# Editing an antibody Fv against a Paenibacillus ubiquitin-like domain-containing protein

The starting design was an antibody Fv that sat across a helix, the loop following it and a neighbouring strand of its target, a ubiquitin-like domain-containing protein from an unclassified Paenibacillus.

Target sequence: MQSAIITFIINSGQTETVQDLEISLGITLKQLLVLLQTAYLLPEQHQFKCEFSATGEEWNSLEDGEMLSNVIFGDGSLIRIILI

Starting design: VH: QVQLVQSGGEVKKPGASVKVSCKASGYTLTDYALSWVRQAPGQGLEWMGWIKPKFGETNYEQKFQGRVTMTTDTSTGTAYMELRSLTSDDTAVYYCARIPNRSGGRLTLGYLDVWGQGTTVTVSS VL: DIQLTQSPDSLAVSLGERATINCKSSQSLYHPDIYRILLAWYQQKPGQPPKLLIYWASKRASGVPDRFSGSGSGTDFTLTISSLQAEDVAVYYCQQNYGKEITFGGGTKVDIK

This is the structural model for those sequences.
């Protein structure tokens, strides 16, 4: 069982919110998106483009089926979510 | 001080509509989901639905689909629940209640932390 | 839908004695992604709105006296009042929010014997 503090950058086109959340790494991106929707941090009826970065300098695509533990190894990683 | 202050009691005839207001103070209405819950005399609590004002999303319990509309006015920080086609079975106290979503960097789910004082709606011929 | 069954329907307890209220869920309320049990307990005194007592099955809300405690996991939950006081006369409800819908138990009325 492993968790990390992840910086979420959520961009809706008009606004951008940034917040740190402690998240289990034993879930997929799809499960994470559902959790954020349930917690009222993402809209229920929407599509998302997701990217991750260890430092904020280089960004890579993050796919629905990707287990977070495969790409995130500790605190301070960032996930950018763009509402499309 | 986080508070939810509801509009005053109402007496309605069958077939009418009622619109109950719930004014948020001490927090920003659009930051939290809000549930509506009712309680008929001598009965338990019955969930009616929730609204997520930031995204304009609602989820209504099946019993109320087609008869209930939940809305917000962000300029006044006020939520509304309108129930149409009233019958005597709709006589109840109607509550709004807040659903928190995070505290201290952790997600918070699954409970109603602040409740309005209740609005009594009586439906009689 | 997730059904919550409370027992007993009513309960009379002498002042200073223990009151025990049970809530059974038709399915597990443990959310593995956030490591939380999504069950809450509310107190409702006559003429008042419900008041949050316990969330996540066992965590006391701010300002709730230590005599109130919650326990349980999976489908079986208990609210305990260790030493009943006069102001604890109320109806108590369990509530779940595991899914997108909220449901409540039927309530348990606690009176002084």

All structures and binding changes here were predicted by computation, not observed. Numbering is sequential along each chain. Binder residues carry VH or VL, and unprefixed residues belong to the target.

CDR-H2 covered the target loop from Y40 to Q45, with VH F55 lying along it, while VH K52 and VL K100 both formed salt bridges with E44. CDR-H3 reached the strand at Q19 and E22 and rested VH L107 and VH L109 against the helix. CDR-L1 touched M1, S24, I27 and L35.

## VH K52->I

Put simply, VH K52->I made the binder stick more tightly in the prediction. The lysine had paired with E44, hydrogen-bonded to the Q37 backbone and leaned on Y40. Isoleucine kept only the Y40 contact, and the pose shifted: VH W50 came against Y40, VH T30 and VH P53 lost their contacts with it, and VH K54 traded a hydrogen bond to Y40 for one to T17. The new seating presumably outweighed the lost polar bonds. This became the working design.

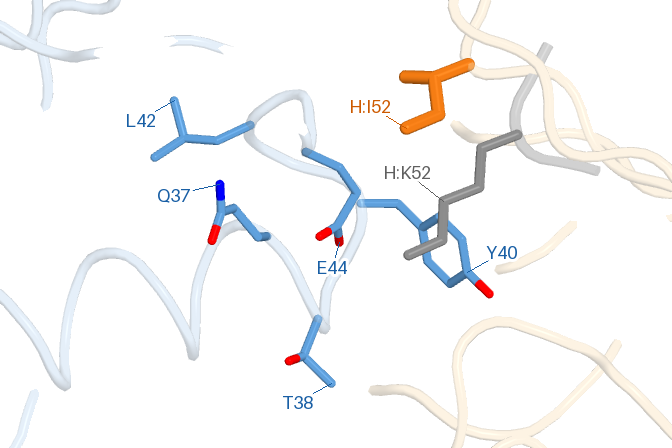
VH K52->I beside target Q37, T38, Y40, L42 and E44, with the old side chain gray, the new one orange and target residues blue. Throughout, dashed lines are the polar contacts of just the one model drawn; only those that persist from model to model count as bonds in the text.

## VH A33->F + VH E57->D + VH T108->D

There was reason to expect far weaker binding from VH A33->F + VH E57->D + VH T108->D, and the candidate was dropped. It could not be placed reliably. VH A33 had sat against Y40, where a phenyl ring may not fit, but shortening the acid beside P43 and E44 or adding a charge near A39 could also have hurt.

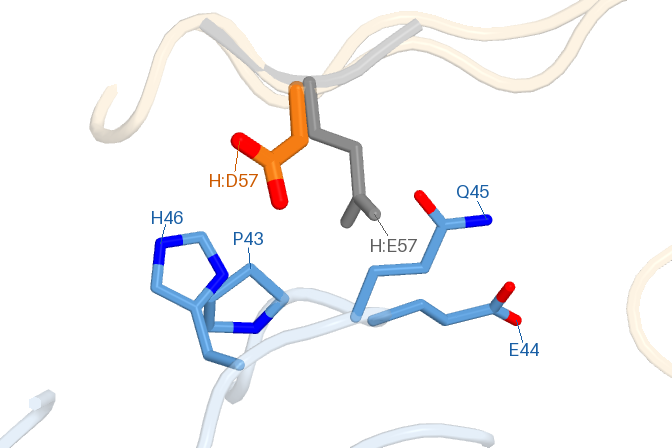
VH E57->D beside target P43, E44, Q45 and H46.

## VH N101->G

The VH N101->G variant's predicted engagement remained about steady, so the working design stayed. Asparagine had rested on A39 and L41, which glycine only grazed. Small gains and losses elsewhere may have balanced out, and the side chain seemed dispensable.

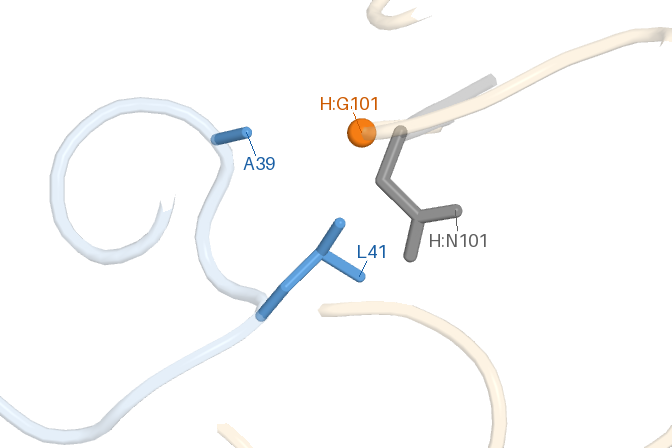
VH N101->G beside target A39 and L41.

## VH E57->Y

VH E57->Y made the modelled binder stick less tightly and was set aside. Glutamate had lain against P43 and E44 and hydrogen-bonded to the E44 backbone, whereas tyrosine reached only P43. VH F55 also lost L41, and VH R102 its bond to Q19. A carboxylate is a good partner for a backbone NH, which may explain why it suited this loop despite the nearby acid.

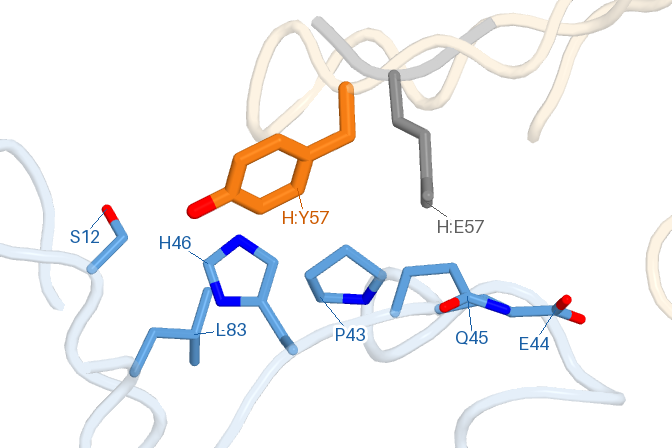
VH E57->Y beside target S12, P43, E44, Q45, H46 and L83.

## VH F55->Y + VH T108->F

Much weaker binding was to be expected from VH F55->Y + VH T108->F, which was discarded. No trustworthy pose emerged. VH F55 had occupied a largely hydrophobic patch formed by S12, L41, L42, P43 and L83, where a hydroxyl might be costly to bury. Equally, VH T108, which only brushed A39, may have lacked room to become a ring.

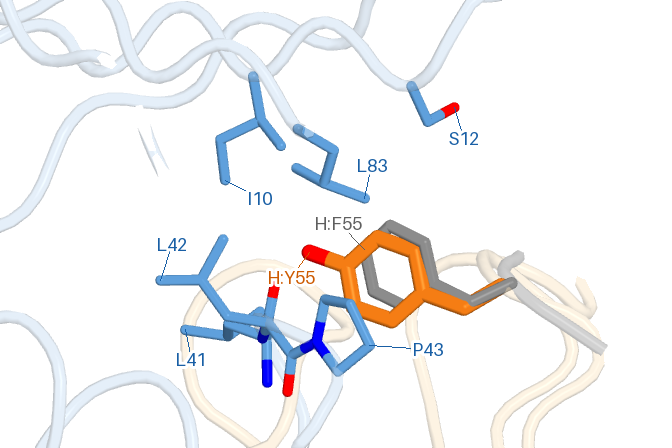
VH F55->Y laid onto the working design's pose, with target I10, S12, L41, L42, P43 and L83.

## VH F55->D + VH L109->F + VL Y35->L

With VH F55->D + VH L109->F + VL Y35->L, computed engagement faded sharply, and none of the edits was kept. The binder's placement was uncertain. Putting a charge in the hydrophobic patch was the obvious suspect, though the candidate also enlarged the residue on T38 and A39 and replaced a tyrosine that skimmed M1.

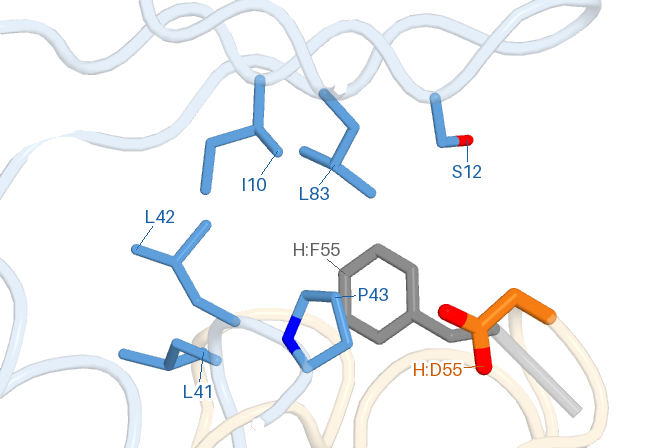
VH F55->D laid onto the working design's pose, with target I10, S12, L41, L42, P43 and L83.

## VH G105->L + VL I34->V

In short, VH G105->L + VL I34->V was predicted to stick far less tightly, and it too was dropped. VH G105 had made a main-chain hydrogen bond with E22, and VL I34 had touched L35. Leucine may have disturbed the loop, or valine fallen short of the helix, but without a dependable pose neither idea could be checked.

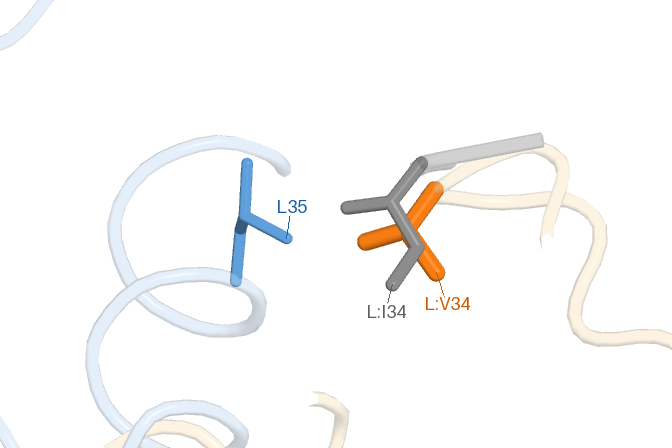
VL I34->V laid onto the working design's pose, with target L35.

## VH N101->V

There was reason to expect that VH N101->V alone made binding far weaker, so it was not kept. The candidate found no convincing pose. Since asparagine and glycine were both tolerated beside A39 and L41, valine's branching close to the backbone may have crowded the site or strained CDR-H3.

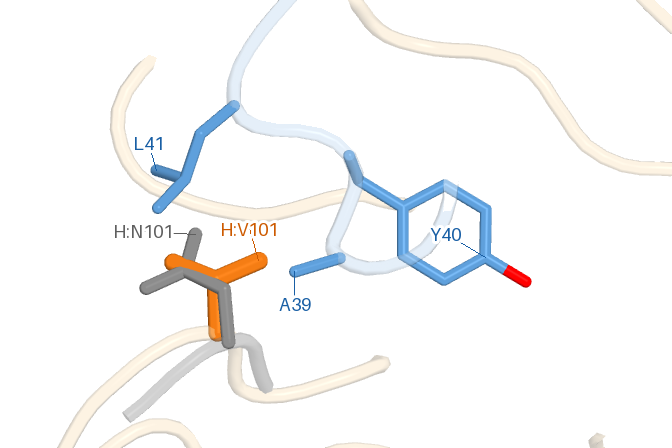
VH N101->V beside target A39, Y40 and L41.

## VH N101->G + VH G105->R + VL E101->Q

Predicted engagement intensified with VH N101->G + VH G105->R + VL E101->Q, and all three entered the working design. VH R105 kept the main-chain bond to E22 and laid its long side chain over I5, D20 and L21. VH G101 again hardly met A39 and L41, and VL residue 101 had no lasting target contact before or after.

The arginine's added surface was a plausible cause, as the glycine edit alone had been neutral. Still, that glycine may have helped the loop adjust, and removing a negative charge could have mattered against an acidic target.

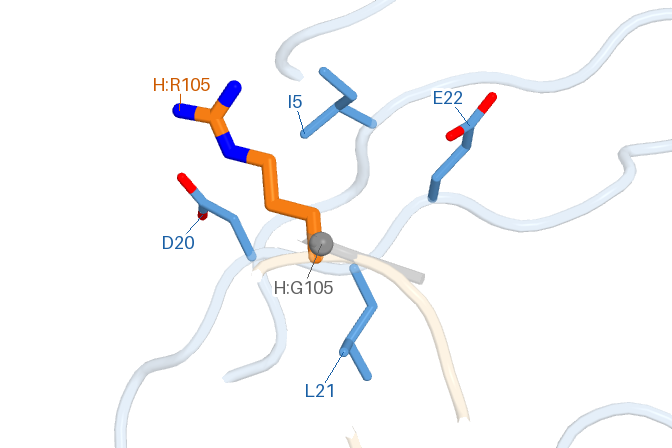
VH G105->R beside target I5, D20, L21 and E22.

## VL Y35->P

Put simply, VL Y35->P tightened the modelled grip, and it was carried forward. Tyrosine had by now only grazed I27 and Q31, while proline sat against target L35, which VL I34 and VH L109 released. VL D33 gained a hydrogen bond to Q31 and contact with V34. Proline's restricted backbone may have shaped CDR-L1 to fit the helix.

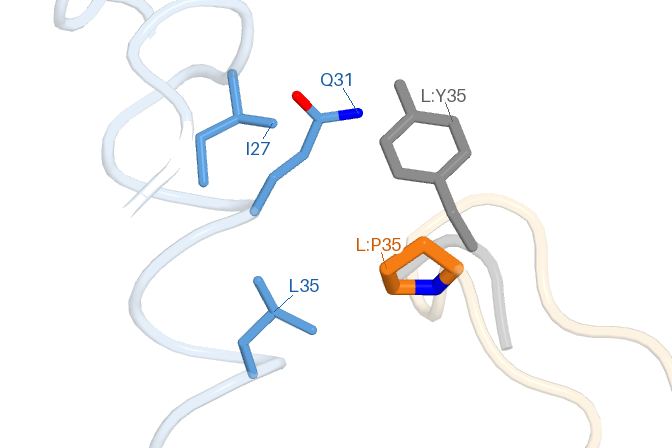
VL Y35->P beside target I27, Q31 and L35.

## VH R102->M + VH L109->I + VL D33->N

Binding was expected to be much weaker after VH R102->M + VH L109->I + VL D33->N, leaving the working design unchanged. Methionine touched Q19 and L21 but lost the hydrogen bond to Q19. Asparagine stayed against Q31 but lost both the bond to it and the V34 contact. Isoleucine still covered T38 and A39, so the missing hydrogen bonds were the likelier cause, though no edit was isolated.

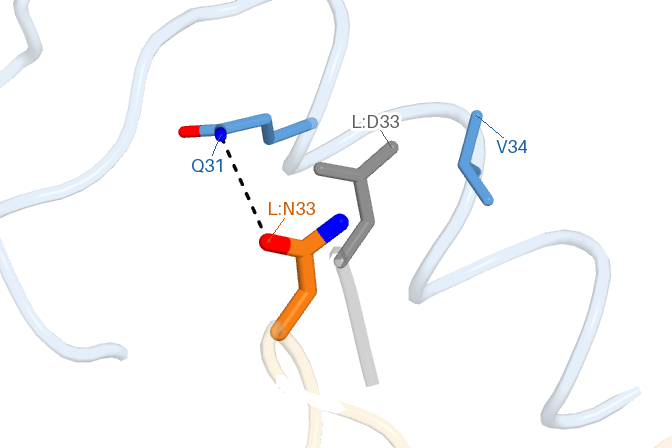
VL D33->N beside target Q31 and V34.

## VH I52->N + VL N97->D

The VH I52->N + VL N97->D variant's computed engagement strengthened, and it became the working design. VH N52 exchanged isoleucine's packing against Y40 for a hydrogen bond to that residue's backbone. VL D97 kept the bond that asparagine had made to Y40, perhaps as a stronger, charged acceptor. Either edit, or both, could have supplied the gain.

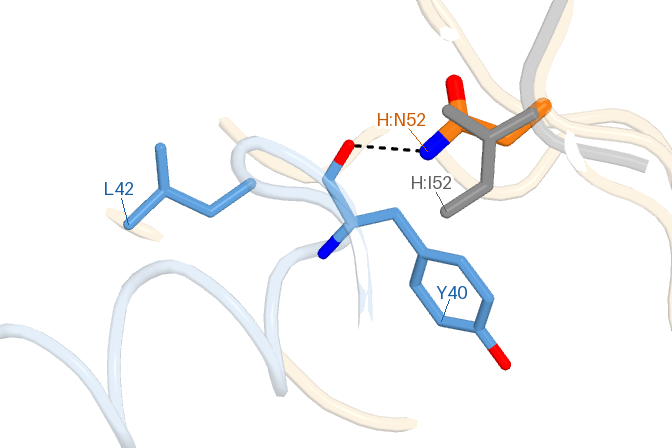
VH I52->N beside target Y40 and L42.

## VH R102->H

VH R102->H left the binder sticking about as before in the prediction and was not adopted. Like arginine, histidine hydrogen-bonded to Q19 and touched L21, and the VH G104 backbone gained a bond to Q19 as well. This suggested that hydrogen bonding counted for more here than arginine's length or charge.

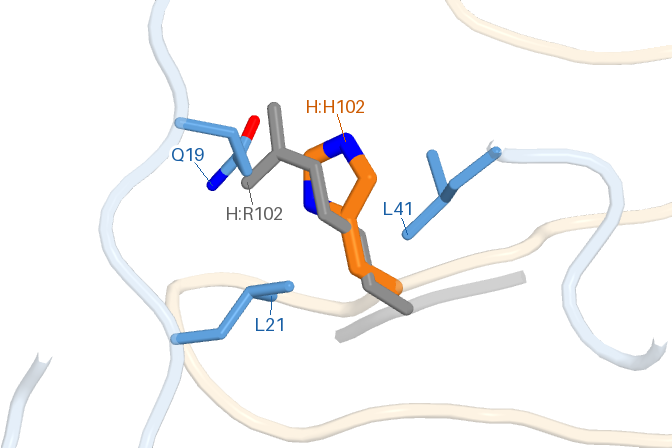
VH R102->H beside target Q19, L21 and L41.

## VL I34->K

There was reason to expect far weaker binding from VL I34->K, and isoleucine stayed. It had rested on T38, whereas the lysine candidate could not be positioned with confidence. A flexible, charged side chain probably suited this largely nonpolar face of the helix poorly.

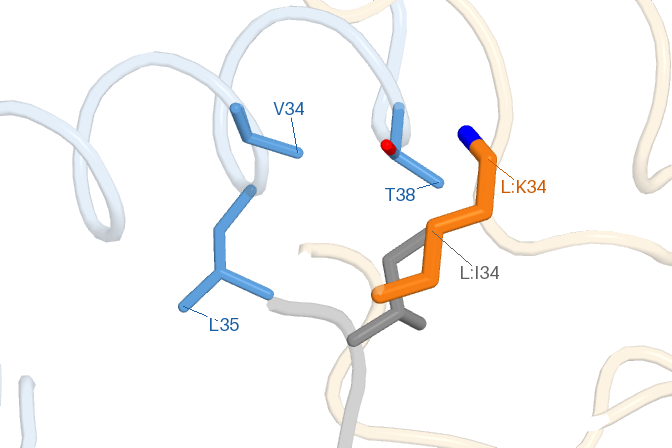
VL I34->K laid onto the working design's pose, with target V34, L35 and T38.

## VH L107->W

The VH L107->W variant's predicted engagement fell steeply, and it was dropped. Tryptophan kept leucine's contacts with L21 and I23 and added L35, L36 and A39, while VH R105 lost L21. The contacts alone did not explain so large a fall, though the ring may have been too bulky for the space between strand and helix.

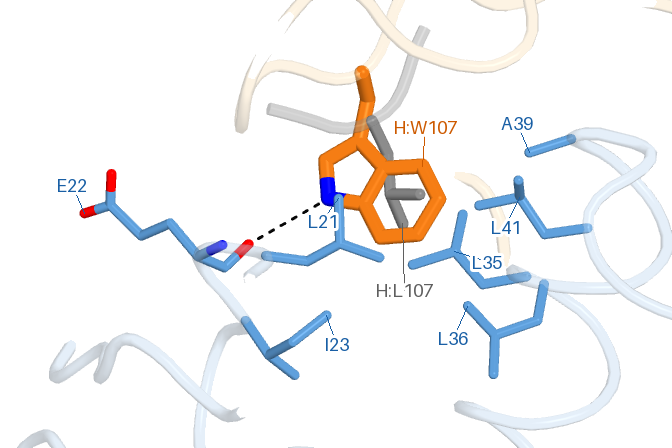
VH L107->W beside target L21, E22, I23, L35, L36, A39 and L41.

## The resulting design

The best design was the one reached with VH I52->N + VL N97->D. Relative to the start, it carried VH K52->N + VH N101->G + VH G105->R + VL Y35->P + VL N97->D + VL E101->Q. It was predicted to bind far better than the starting Fv, through a confidently modelled interface.

Final design: VH: QVQLVQSGGEVKKPGASVKVSCKASGYTLTDYALSWVRQAPGQGLEWMGWINPKFGETNYEQKFQGRVTMTTDTSTGTAYMELRSLTSDDTAVYYCARIPGRSGRRLTLGYLDVWGQGTTVTVSS VL: DIQLTQSPDSLAVSLGERATINCKSSQSLYHPDIPRILLAWYQQKPGQPPKLLIYWASKRASGVPDRFSGSGSGTDFTLTISSLQAEDVAVYYCQQDYGKQITFGGGTKVDIK

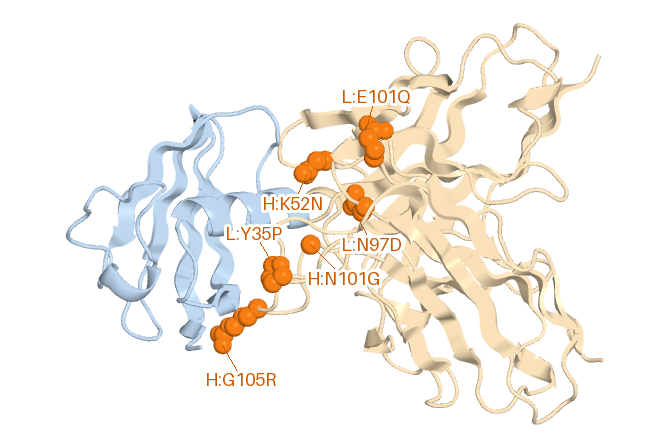
The whole final complex, with the target pale blue, the binder pale orange and side chains that differ from the start as orange spheres.

## What this target wants from a binder

The predictions favored enclosing target Y40, with packing from VH A33, VH W50 and VH I99 and hydrogen bonds from the short polar VH N52 and VL D97. Further along that loop, they favored a nonpolar ring at VH 55 and glutamate at VH 57 to meet the E44 backbone, while VL K100, never edited, supplied the salt bridge.

Along the strand, they favored a hydrogen-bonding side chain at VH 102 for Q19, leucine at VH 107 for L21 and I23, and arginine at VH 105, tested only together with glycine at VH 101 and glutamine at VL 101. On the helix, they favored VL D33 bonded to Q31, with the moderately sized nonpolar VL I34, VL P35 and VH L109 covering L35, T38 and A39.

The clearest things to avoid, each predicted to weaken binding on its own, were tyrosine at VH 57, valine at VH 101, tryptophan at VH 107 and lysine at VL 34. More polar replacements for VH F55 and changes to VH T108 also looked risky, but were seen only alongside other edits.